Tuning a nanobody against the toxin RelE

The target is the addiction module toxin RelE from Alphaproteobacteria.

Target sequence: MDKAPVHTVVATLAFQKRAKALGVSEAELNAIYDLYQSNPGFGKVEPRTGGLRKGRVAKAATGKSGGYRVFSFFADAANPVFLLWMIDKTDDDSLTGEQKNAFKAALAKLKKELRK

Starting nanobody (numbered sequentially, without an antibody scheme): QVQLVESGGGSVQAGGSLRLSCAASGSTSSPSNMGWFRQAPGKEREGVAALRWRSGSAYYANSVKGRFTVSLDNAKNTVYLQMNSLKPEDTALYYCAALYVDKDDDGDEVAIYYWGQGTQVTVSA

The predicted pose of the binder on its target:
């Protein structure tokens, strides 16, 4: 079958290690990758992070209140979406201020690389 | 509230074929992605095949490529899994799953996976 366009997803090593640490099943992880391949701009930009998006992914059968938060960066359609971090809402509500500052710095560097 | 209704499971001899169906209802929108997962006794649940709804793009696990085909009926919000050349290793509980993008109580987007109850496929040697 001729392939319709899908967007490139780059899951960083940190994201992959974090997903494993949270016990995310391979089925759930593949579903998350498929979500971003189809919807690279999924999520809402977190304030003061330089463009980090927080996407909400509910676990099966738990409804909208539970599940994972996936942190991503998507500059534009000419670039991959980067999956950078992940939290389980039952353990954490959001990133710490320190984590936000670290991501802001990392995103500033990434943005410079993409402009090259 | 989305409901997934699976059908078509059963027992078949090796080399045979089965066709699974999964119909989604309870939403005014189409799913973003829809597909099939399976879980054999003592193993982790694994992805088998999936479709991106808008494009019709399909993804297959390496173990089923060339033997399984996923397709959709847009009008019925239904995905099918045609399983040919079945092997005893294909014996598993097969789950339909659908991904919808919906809104939470604050109006923010949330991706929600819905799962069917599963349909048993048993392949005899």
């Amino acid at each position: 079958m001729d392939k319709a366009p899908v967007h490139t997803v780059v899951a960083t090593l940190a994201f992959q290690k974090r997903a494993k640490a949270l016990g995310v099943s391979e089925a759930e992880l593949n579903a998350i990758y498929d979500l971003y391949q189809s919807n690279p701009g999924f999520g809402k930009v977190e304030p003061r992070t330089g463009g980090l998006r927080k996407g909400r992914v509910a676990k099966a059968a738990t409804g909208k209140s539970g599940g994972y938060r996936v942190f991503s960066f998507f500059a534009d359609a000419a670039n991959p979406v980067f999956l950078l971090w992940m939290i389980d809402k039952t353990d954490d509500d959001s990133l710490t201020g320190e984590q936000k500052n670290a991501f802001k710095a990392a995103l500033a560097k990434l943005k410079k690389e993409l402009r090259k | 509230q989305v409901q997934l209704v699976e059908s078509g499971g059963g027992s078949v001899q090796a080399g045979g074929s089965l066709r699974l169906s999964c119909a989604a209802s309870g939403s005014t929108s189409s799913p973003s992605n829809m597909g099939w997962f399976r879980q054999a006794p003592g193993k982790e649940r694994e992805g088998v095949a999936a479709l991106r709804w808008r494009s019709g793009s399909a993804y297959y696990a390496n173990s089923v490529k060339g033997r399984f085909t996923v397709s959709l009926d847009n009008a019925k919000n239904t995905v099918y899994l045609q399983m040919n050349s079945l092997k005893p290793e294909d014996t598993a509980l097969y789950y339909c799953a659908a991904l919808y993008v919906d809104k939470d109580d604050d109006g923010d987007e949330v991706a929600i996976y819905y799962w069917g109850q599963g349909t048993q496929v048993t392949v005899s040697a």

Every structure and binding outcome here comes from computational prediction rather than measurement.

1. Can the p.Ser32Arg + p.Val110Arg mutant out-bind the starting nanobody? Result: No, it is predicted to fall short. In the starting design, our first baseline, CDR1's Ser32 hydrogen-bonds to target Asn39, and CDR3's Val110 rests against target Arg56 and Lys64. The mutant cannot be placed reliably. An arginine beside those positive charges may be repelled, though either substitution could be responsible.

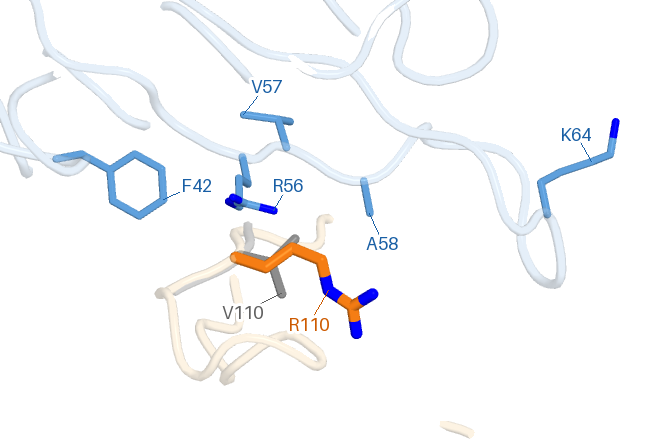
Close-up of p.Val110Arg with target Phe42, Arg56 and Lys64, showing the old side chain in gray, the new in orange and target residues in blue. Each close-up shows one of several predicted models, with close polar atoms joined by dashes; the description keeps to bonds found in a majority of the models.

2. What does p.Glu109Asp do to affinity? Result: It raises predicted affinity greatly, and becomes the baseline. Glu109 in CDR3 lies against target Phe42, whereas the shorter aspartate only grazes Phe42 and Arg56. Binder Tyr113 also gains contact with target Lys59. Drawing a carboxylate back from a hydrophobic ring may help, but these contacts hardly explain so large a gain.

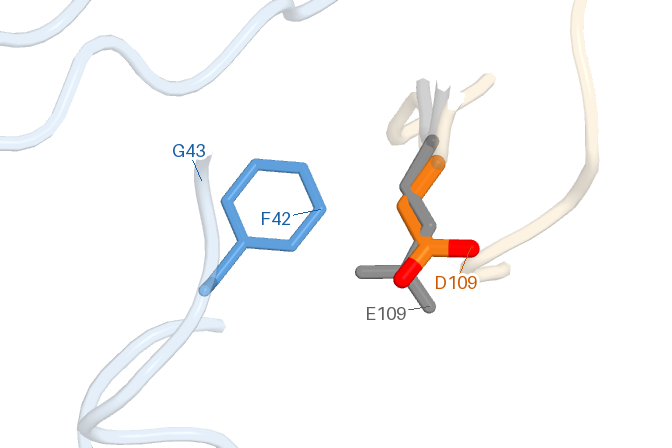
Position 109, p.Glu109Asp, with target Phe42 and Gly43.

3. Is p.Asn33Tyr bad news for binding? Result: Yes, very bad news in the prediction. Asn33 in CDR1 sits against helical target residues Ala31 and Asp34 and hydrogen-bonds to the latter. Tyrosine touches both but loses the bond. The nanobody repositions, and its Leu99 leaves target Ala31. The spot seems to suit a small polar group better than a bulky ring.

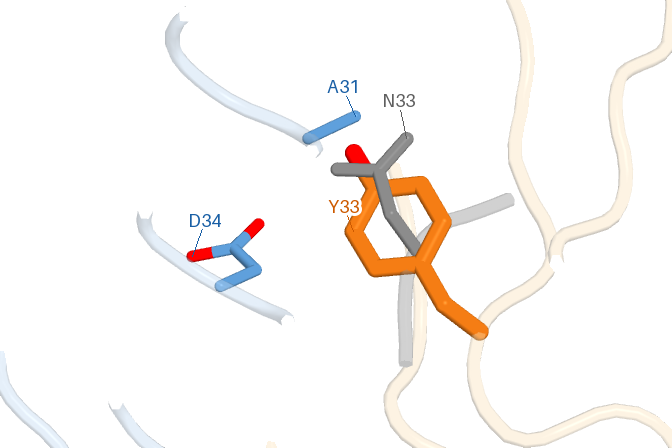
Position 33, p.Asn33Tyr, with target Ala31 and Asp34.

4. What's the binding outcome of p.Ile112Met + p.Tyr113Ser? Result: A large predicted reduction. In the baseline's CDR3, Ile112 touches target Ala61, while Tyr113 leans on target Lys59 and pairs backbone to backbone with Ala58. No trustworthy complex emerges for the mutant. Serine can still make backbone bonds, so the missing aromatic surface is a plausible cause, though this pair cannot establish that.

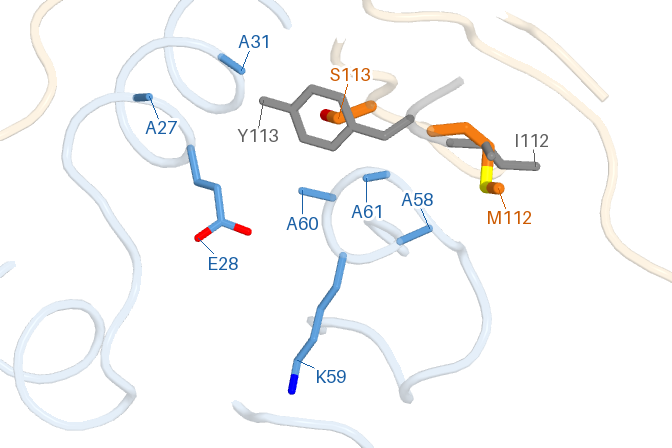
Substitutions p.Ile112Met + p.Tyr113Ser with target Ala31 and Ala58 through Ala61.

5. Any binding penalty from p.Asn33Glu + p.Asp108Asn? Result: Yes, a heavy predicted penalty. The baseline's Asn33 hydrogen-bonds to target Asp34, and its Asp108, in CDR3, forms a salt bridge with target Lys44. The mutant's placement is uncertain. Chemistry offers two suspects: glutamate brings like charge toward Asp34, and asparagine removes the charge that attracts Lys44.

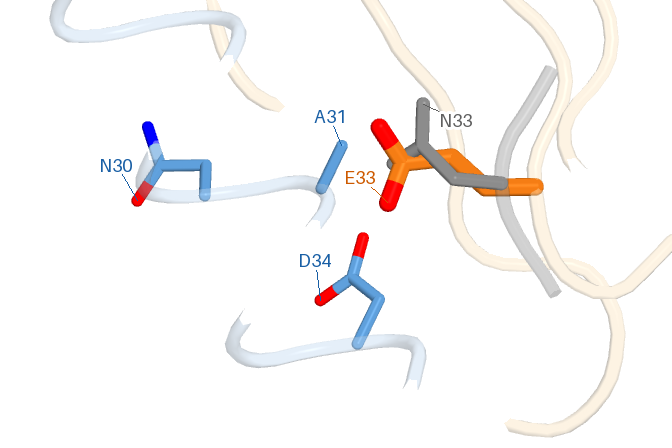
Substitution p.Asn33Glu, laid onto the earlier design's pose, with target Asn30, Ala31 and Asp34.

6. Does p.Ile112Val + p.Tyr113Thr improve recognition of the target? Result: No, predicted recognition worsens sharply. Again the model finds no dependable arrangement to replace the baseline's contacts with target Ala58, Lys59 and Ala61. Valine is a mild change from isoleucine, so suspicion falls on trading the binder's Tyr113 ring for another small alcohol.

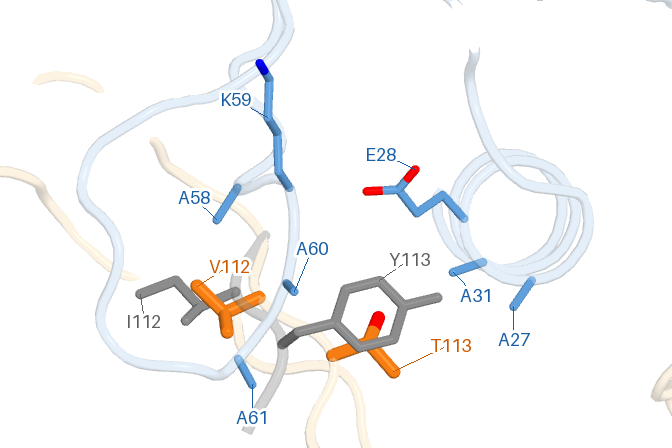
Substitutions p.Ile112Val + p.Tyr113Thr with target Ala31 and Ala58 through Ala61.

7. Can p.Arg54Trp + p.Ala111Leu out-bind the baseline? Result: No, it is predicted to fall far short. CDR2's Arg54 touches target Ala4 and Val6 and hydrogen-bonds to the Pro5 backbone; tryptophan holds none of these. CDR3's Ala111 nestles among target Leu35, Phe42 and Val57. Leucine keeps the backbone bonds to target Arg56 and Ala58 but loses Phe42, and binder Asn33 loses its packing against the helix. Crowding at 111, the lost CDR2 grip, or both may be responsible.

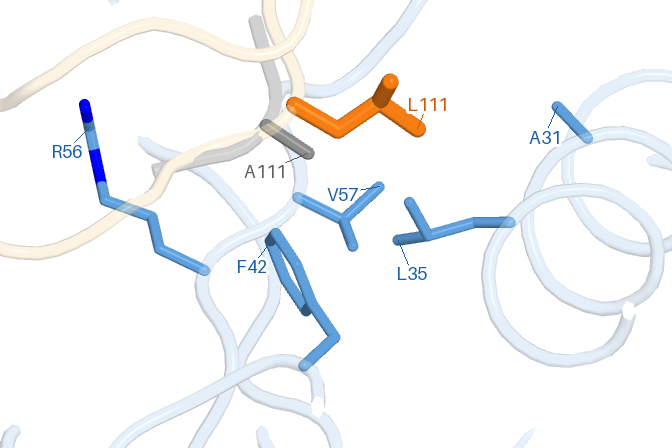
Position 111, p.Ala111Leu, with target Leu35, Phe42, Arg56 and Val57.

8. What does p.Ile112Arg do to affinity? Result: Nothing meaningful; predicted affinity holds steady, and the baseline stays. Isoleucine's contact with target Ala61 gives way to arginine brushing Ala58. Tolerance of such a different side chain suggests that binder position 112 contributes little, which points further toward position 113 in mutants 4 and 6.

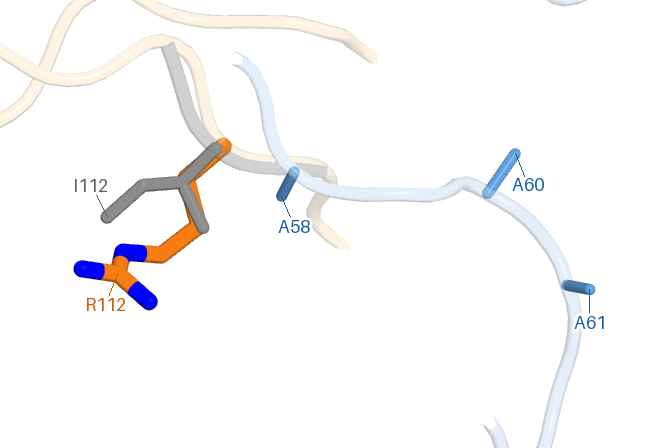
Position 112, p.Ile112Arg, with target Ala58, Ala60 and Ala61.

9. Is p.Asn33Arg + p.Tyr59Phe bad news for binding? Result: Yes, predicted binding drops steeply. Arginine at 33 forms a salt bridge with target Asp34 and reaches the Asn30 backbone, but gives up Ala31. CDR2's Tyr59 lies along target Glu26, Ala27 and Asn30, whereas phenylalanine, lacking the hydroxyl, finds no lasting contact. The nanobody also settles differently. The new salt bridge apparently cannot offset the combined disruption.

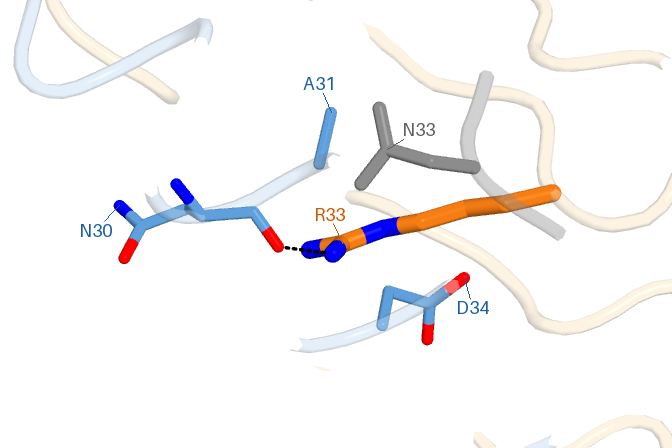
Position 33, p.Asn33Arg, with target Asn30, Ala31 and Asp34.

10. What's the binding outcome of p.Leu99Phe + p.Tyr113Trp? Result: A predicted improvement, and both substitutions enter the baseline. In CDR3, Leu99 touches only target Ala31, while phenylalanine also reaches Leu35 and Val57. Tryptophan at 113 exchanges tyrosine's contacts with target Ala58 and Lys59 for Ala31 and Ala60. Binder Ser32 now meets target Asp34, and framework Arg45 hydrogen-bonds to target Thr62. The larger rings probably cover this hydrophobic patch better, though their shares cannot be separated.

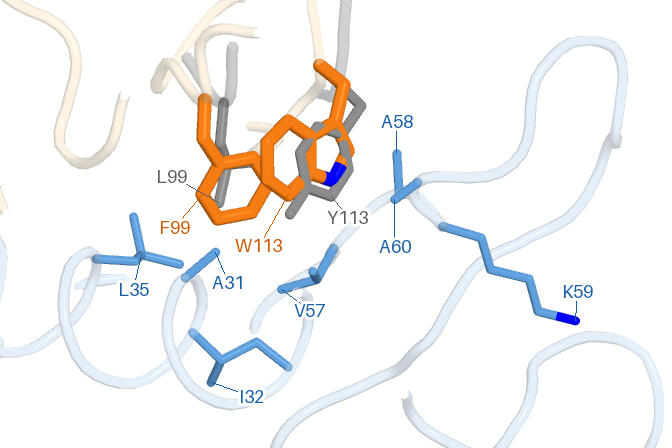
Substitutions p.Leu99Phe + p.Tyr113Trp with target Ala31, Leu35, Val57 and Ala60.

11. Any binding penalty from p.Asp108Ser + p.Asp109Phe? Result: None predicted, and no bonus either, so neither is kept. Serine gives up the salt bridge to target Lys44, and phenylalanine at 109 skims target Phe42 and Arg56 just as aspartate does. Binder Asp106 gains a salt bridge to target Arg56, perhaps compensating. The Lys44 bridge looks dispensable here, making p.Asn33Glu the likelier culprit in mutant 5.

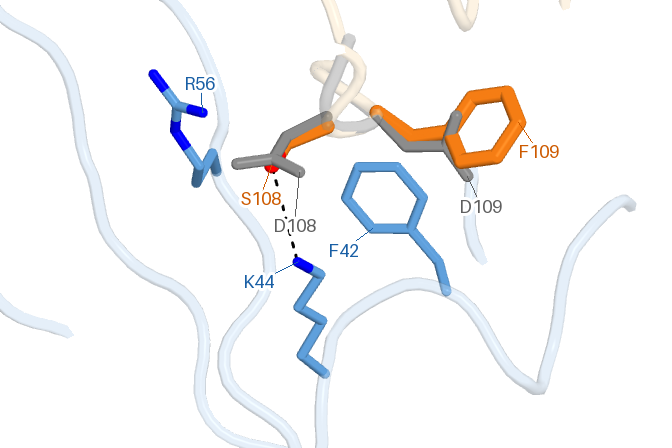
Substitutions p.Asp108Ser + p.Asp109Phe with target Phe42, Lys44 and Arg56.

12. Does p.Tyr59Gly + p.Phe99His improve recognition of the target? Result: No, predicted recognition is much worse. Glycine loses Tyr59's contact with target Asn30. Histidine at 99 keeps target Ala31 and Leu35 but misses Val57, and framework Phe37 and Arg45 let go of target Ala60 and Thr62. A polar ring may suit this greasy patch poorly, although both mutants lacking binder Tyr59 fare badly.

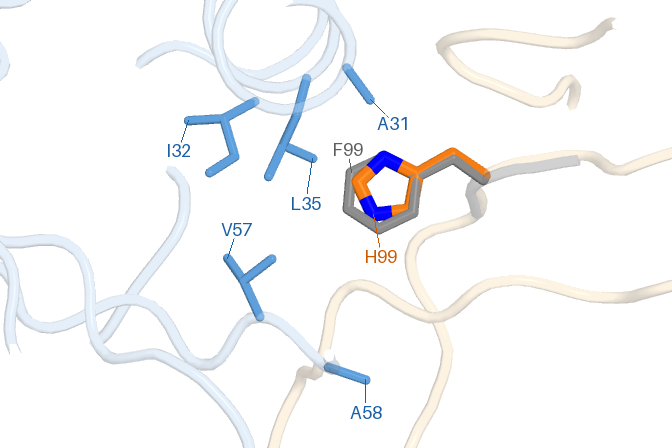
Position 99, p.Phe99His, with target Ala31, Leu35 and Val57.

13. Can p.Asn33Ile + p.Ile112Phe out-bind the baseline? Result: No, it is predicted to trail by a wide margin. Isoleucine at 33 adds contact with target Asn30 but cannot make asparagine's hydrogen bond to Asp34. Phenylalanine at 112 only brushes target Ala58, which Ile112 rests against, and binder Ala111 loses target Phe42. Given the earlier tolerance at 112, position 33 is the stronger suspect.

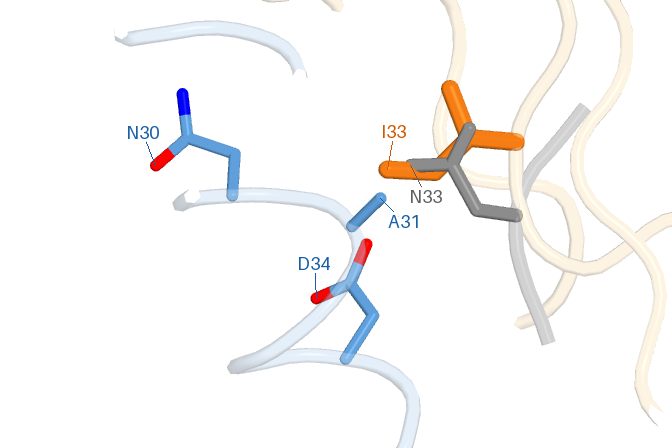
Position 33, p.Asn33Ile, with target Asn30, Ala31 and Asp34.

14. What does p.Ile112Glu do to affinity? Result: Predicted affinity holds steady, and isoleucine stays. Glutamate makes only glancing contact with target Ala58, while binder Trp113 moves in to touch that residue and hydrogen-bond to its backbone. Binder Arg54 loses target Pro5 and Val6. With either charge accepted, position 112 is probably peripheral.

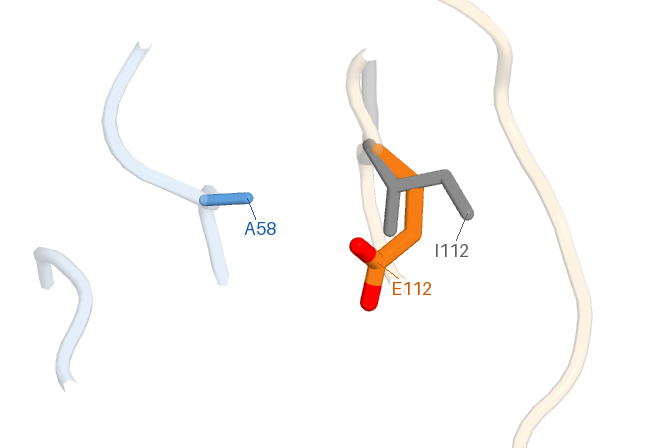
Position 112, p.Ile112Glu, with target Ala58.

15. Is p.Val101Met + p.Val110Leu bad news for binding? Result: Yes, predicted binding weakens. CDR3's Val101 touches target Phe42, and methionine extends to Leu35 and Asn39 as well. Leucine at 110 keeps valine's contact with target Arg56. However, binder Ser32 and Arg45 lose target Asp34 and Thr62. The extra bulk may unsettle the wider fit despite adding local contact.

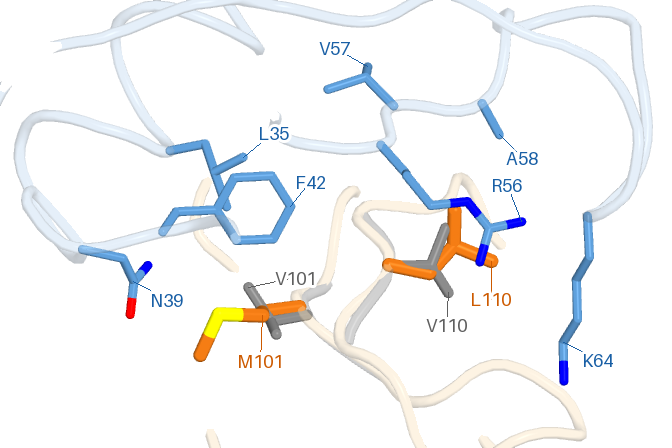
Substitutions p.Val101Met + p.Val110Leu with target Leu35, Asn39, Phe42 and Arg56.

16. What's the binding outcome of p.Asn33Met? Result: A predicted reduction. Methionine retains target Ala31 and Asp34 and adds Asn30, but the hydrogen bond to Asp34 disappears, as does binder Ser32's contact there. Because this substitution stands alone, it supports the inference that asparagine's compact polar fit matters more than added surface.

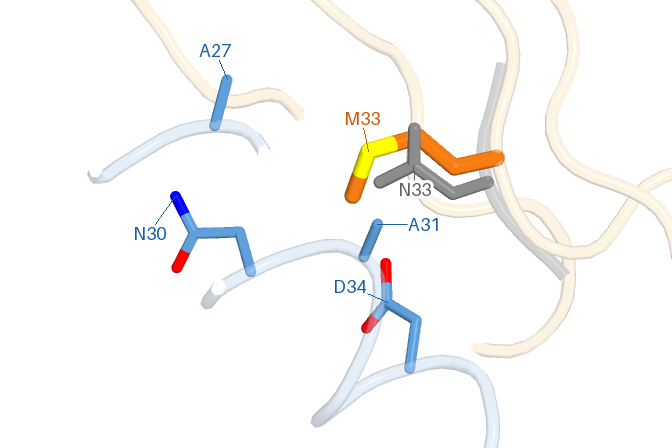
Position 33, p.Asn33Met, with target Asn30, Ala31 and Asp34.

17. Any binding penalty from p.Arg52Gly + p.Tyr100Arg? Result: None; it's a predicted bonus, and both join the baseline. CDR2's Arg52 forms a salt bridge with target Asp34, which glycine scarcely reaches. Neither residue at CDR3 position 100 holds a lasting target contact. Binder Ser32 moves from target Asp34 to Leu35, Arg54 trades target Val6 for Ser38, and Tyr59 gains target Glu26. Removing a long side chain may let the loops settle better, but the contacts do not reveal which substitution helps.

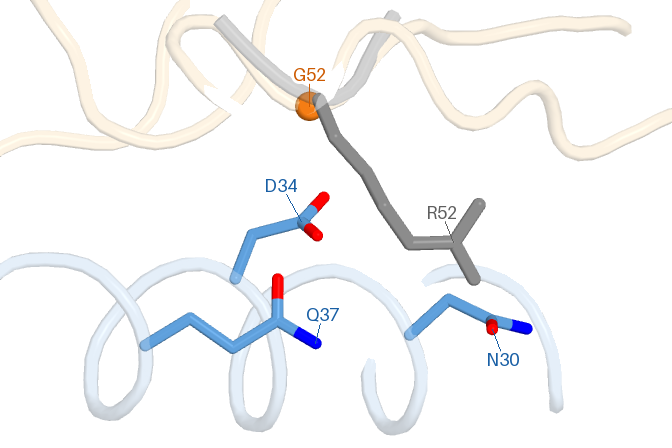
Position 52, p.Arg52Gly, with target Asn30, Asp34 and Gln37.

18. Does p.Phe99Leu + p.Asp108Glu improve recognition of the target? Result: No, predicted recognition is essentially unaffected, and the baseline stands. Leucine keeps target Ala31 but gives up Leu35 and Val57. Glutamate preserves the salt bridge to target Lys44, and binder Gly52 gains a backbone hydrogen bond to target Asp34. The tie hints that Trp113 matters more than Phe99 in mutant 10, though the background has changed and compensation is possible.

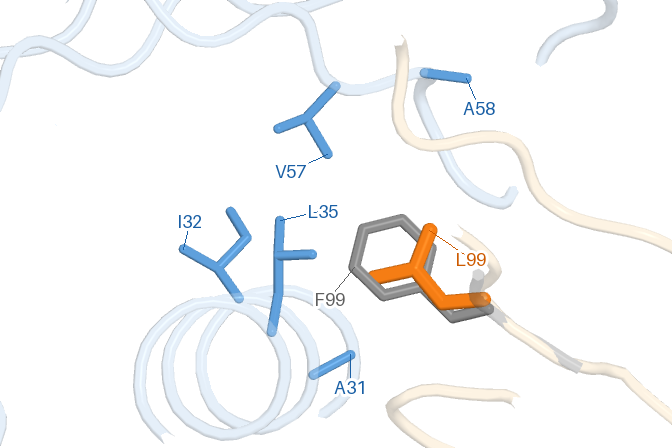
Position 99, p.Phe99Leu, with target Ala31, Leu35 and Val57.

The best design is mutant 17, carrying p.Arg52Gly + p.Leu99Phe + p.Tyr100Arg + p.Glu109Asp + p.Tyr113Trp. It is predicted to bind far better than the starting nanobody, with a confidently modelled interface.

Final sequence: QVQLVESGGGSVQAGGSLRLSCAASGSTSSPSNMGWFRQAPGKEREGVAALGWRSGSAYYANSVKGRFTVSLDNAKNTVYLQMNSLKPEDTALYYCAAFRVDKDDDGDDVAIWYWGQGTQVTVSA

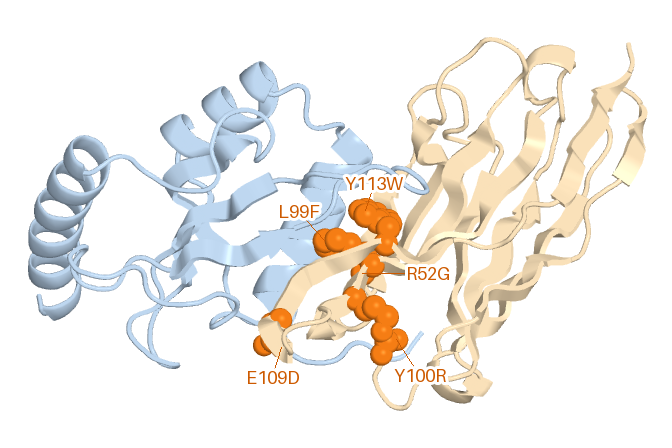
The whole final complex, with the target in pale blue, the binder in pale orange and side chains that differ from the start as orange spheres.

So what does RelE want from a binder? The predictions favor hydrophobic coverage of target Ala31, Leu35, Phe42, Val57 and Ala60. On the nanobody, that means a large aromatic at 113, phenylalanine or leucine at 99, and compact residues at 101, 110 and 111, with the Ala111 backbone bonded to target Arg56 and Ala58. They favor asparagine at 33, hydrogen-bonded to target Asp34, and keeping Tyr59 along the target helix and Arg54 by the target's N-terminus, although those last two are only changed in pairs.

At binder position 109, aspartate is strongly preferred to glutamate, and Gly52 with Arg100 is favored as a pair. Positions 108 and 112 appear forgiving. The predictions discourage larger side chains at 33, small alcohols at 113, and added bulk or positive charge around 110 and 111, with the caveat that only position 33 among these is tested alone.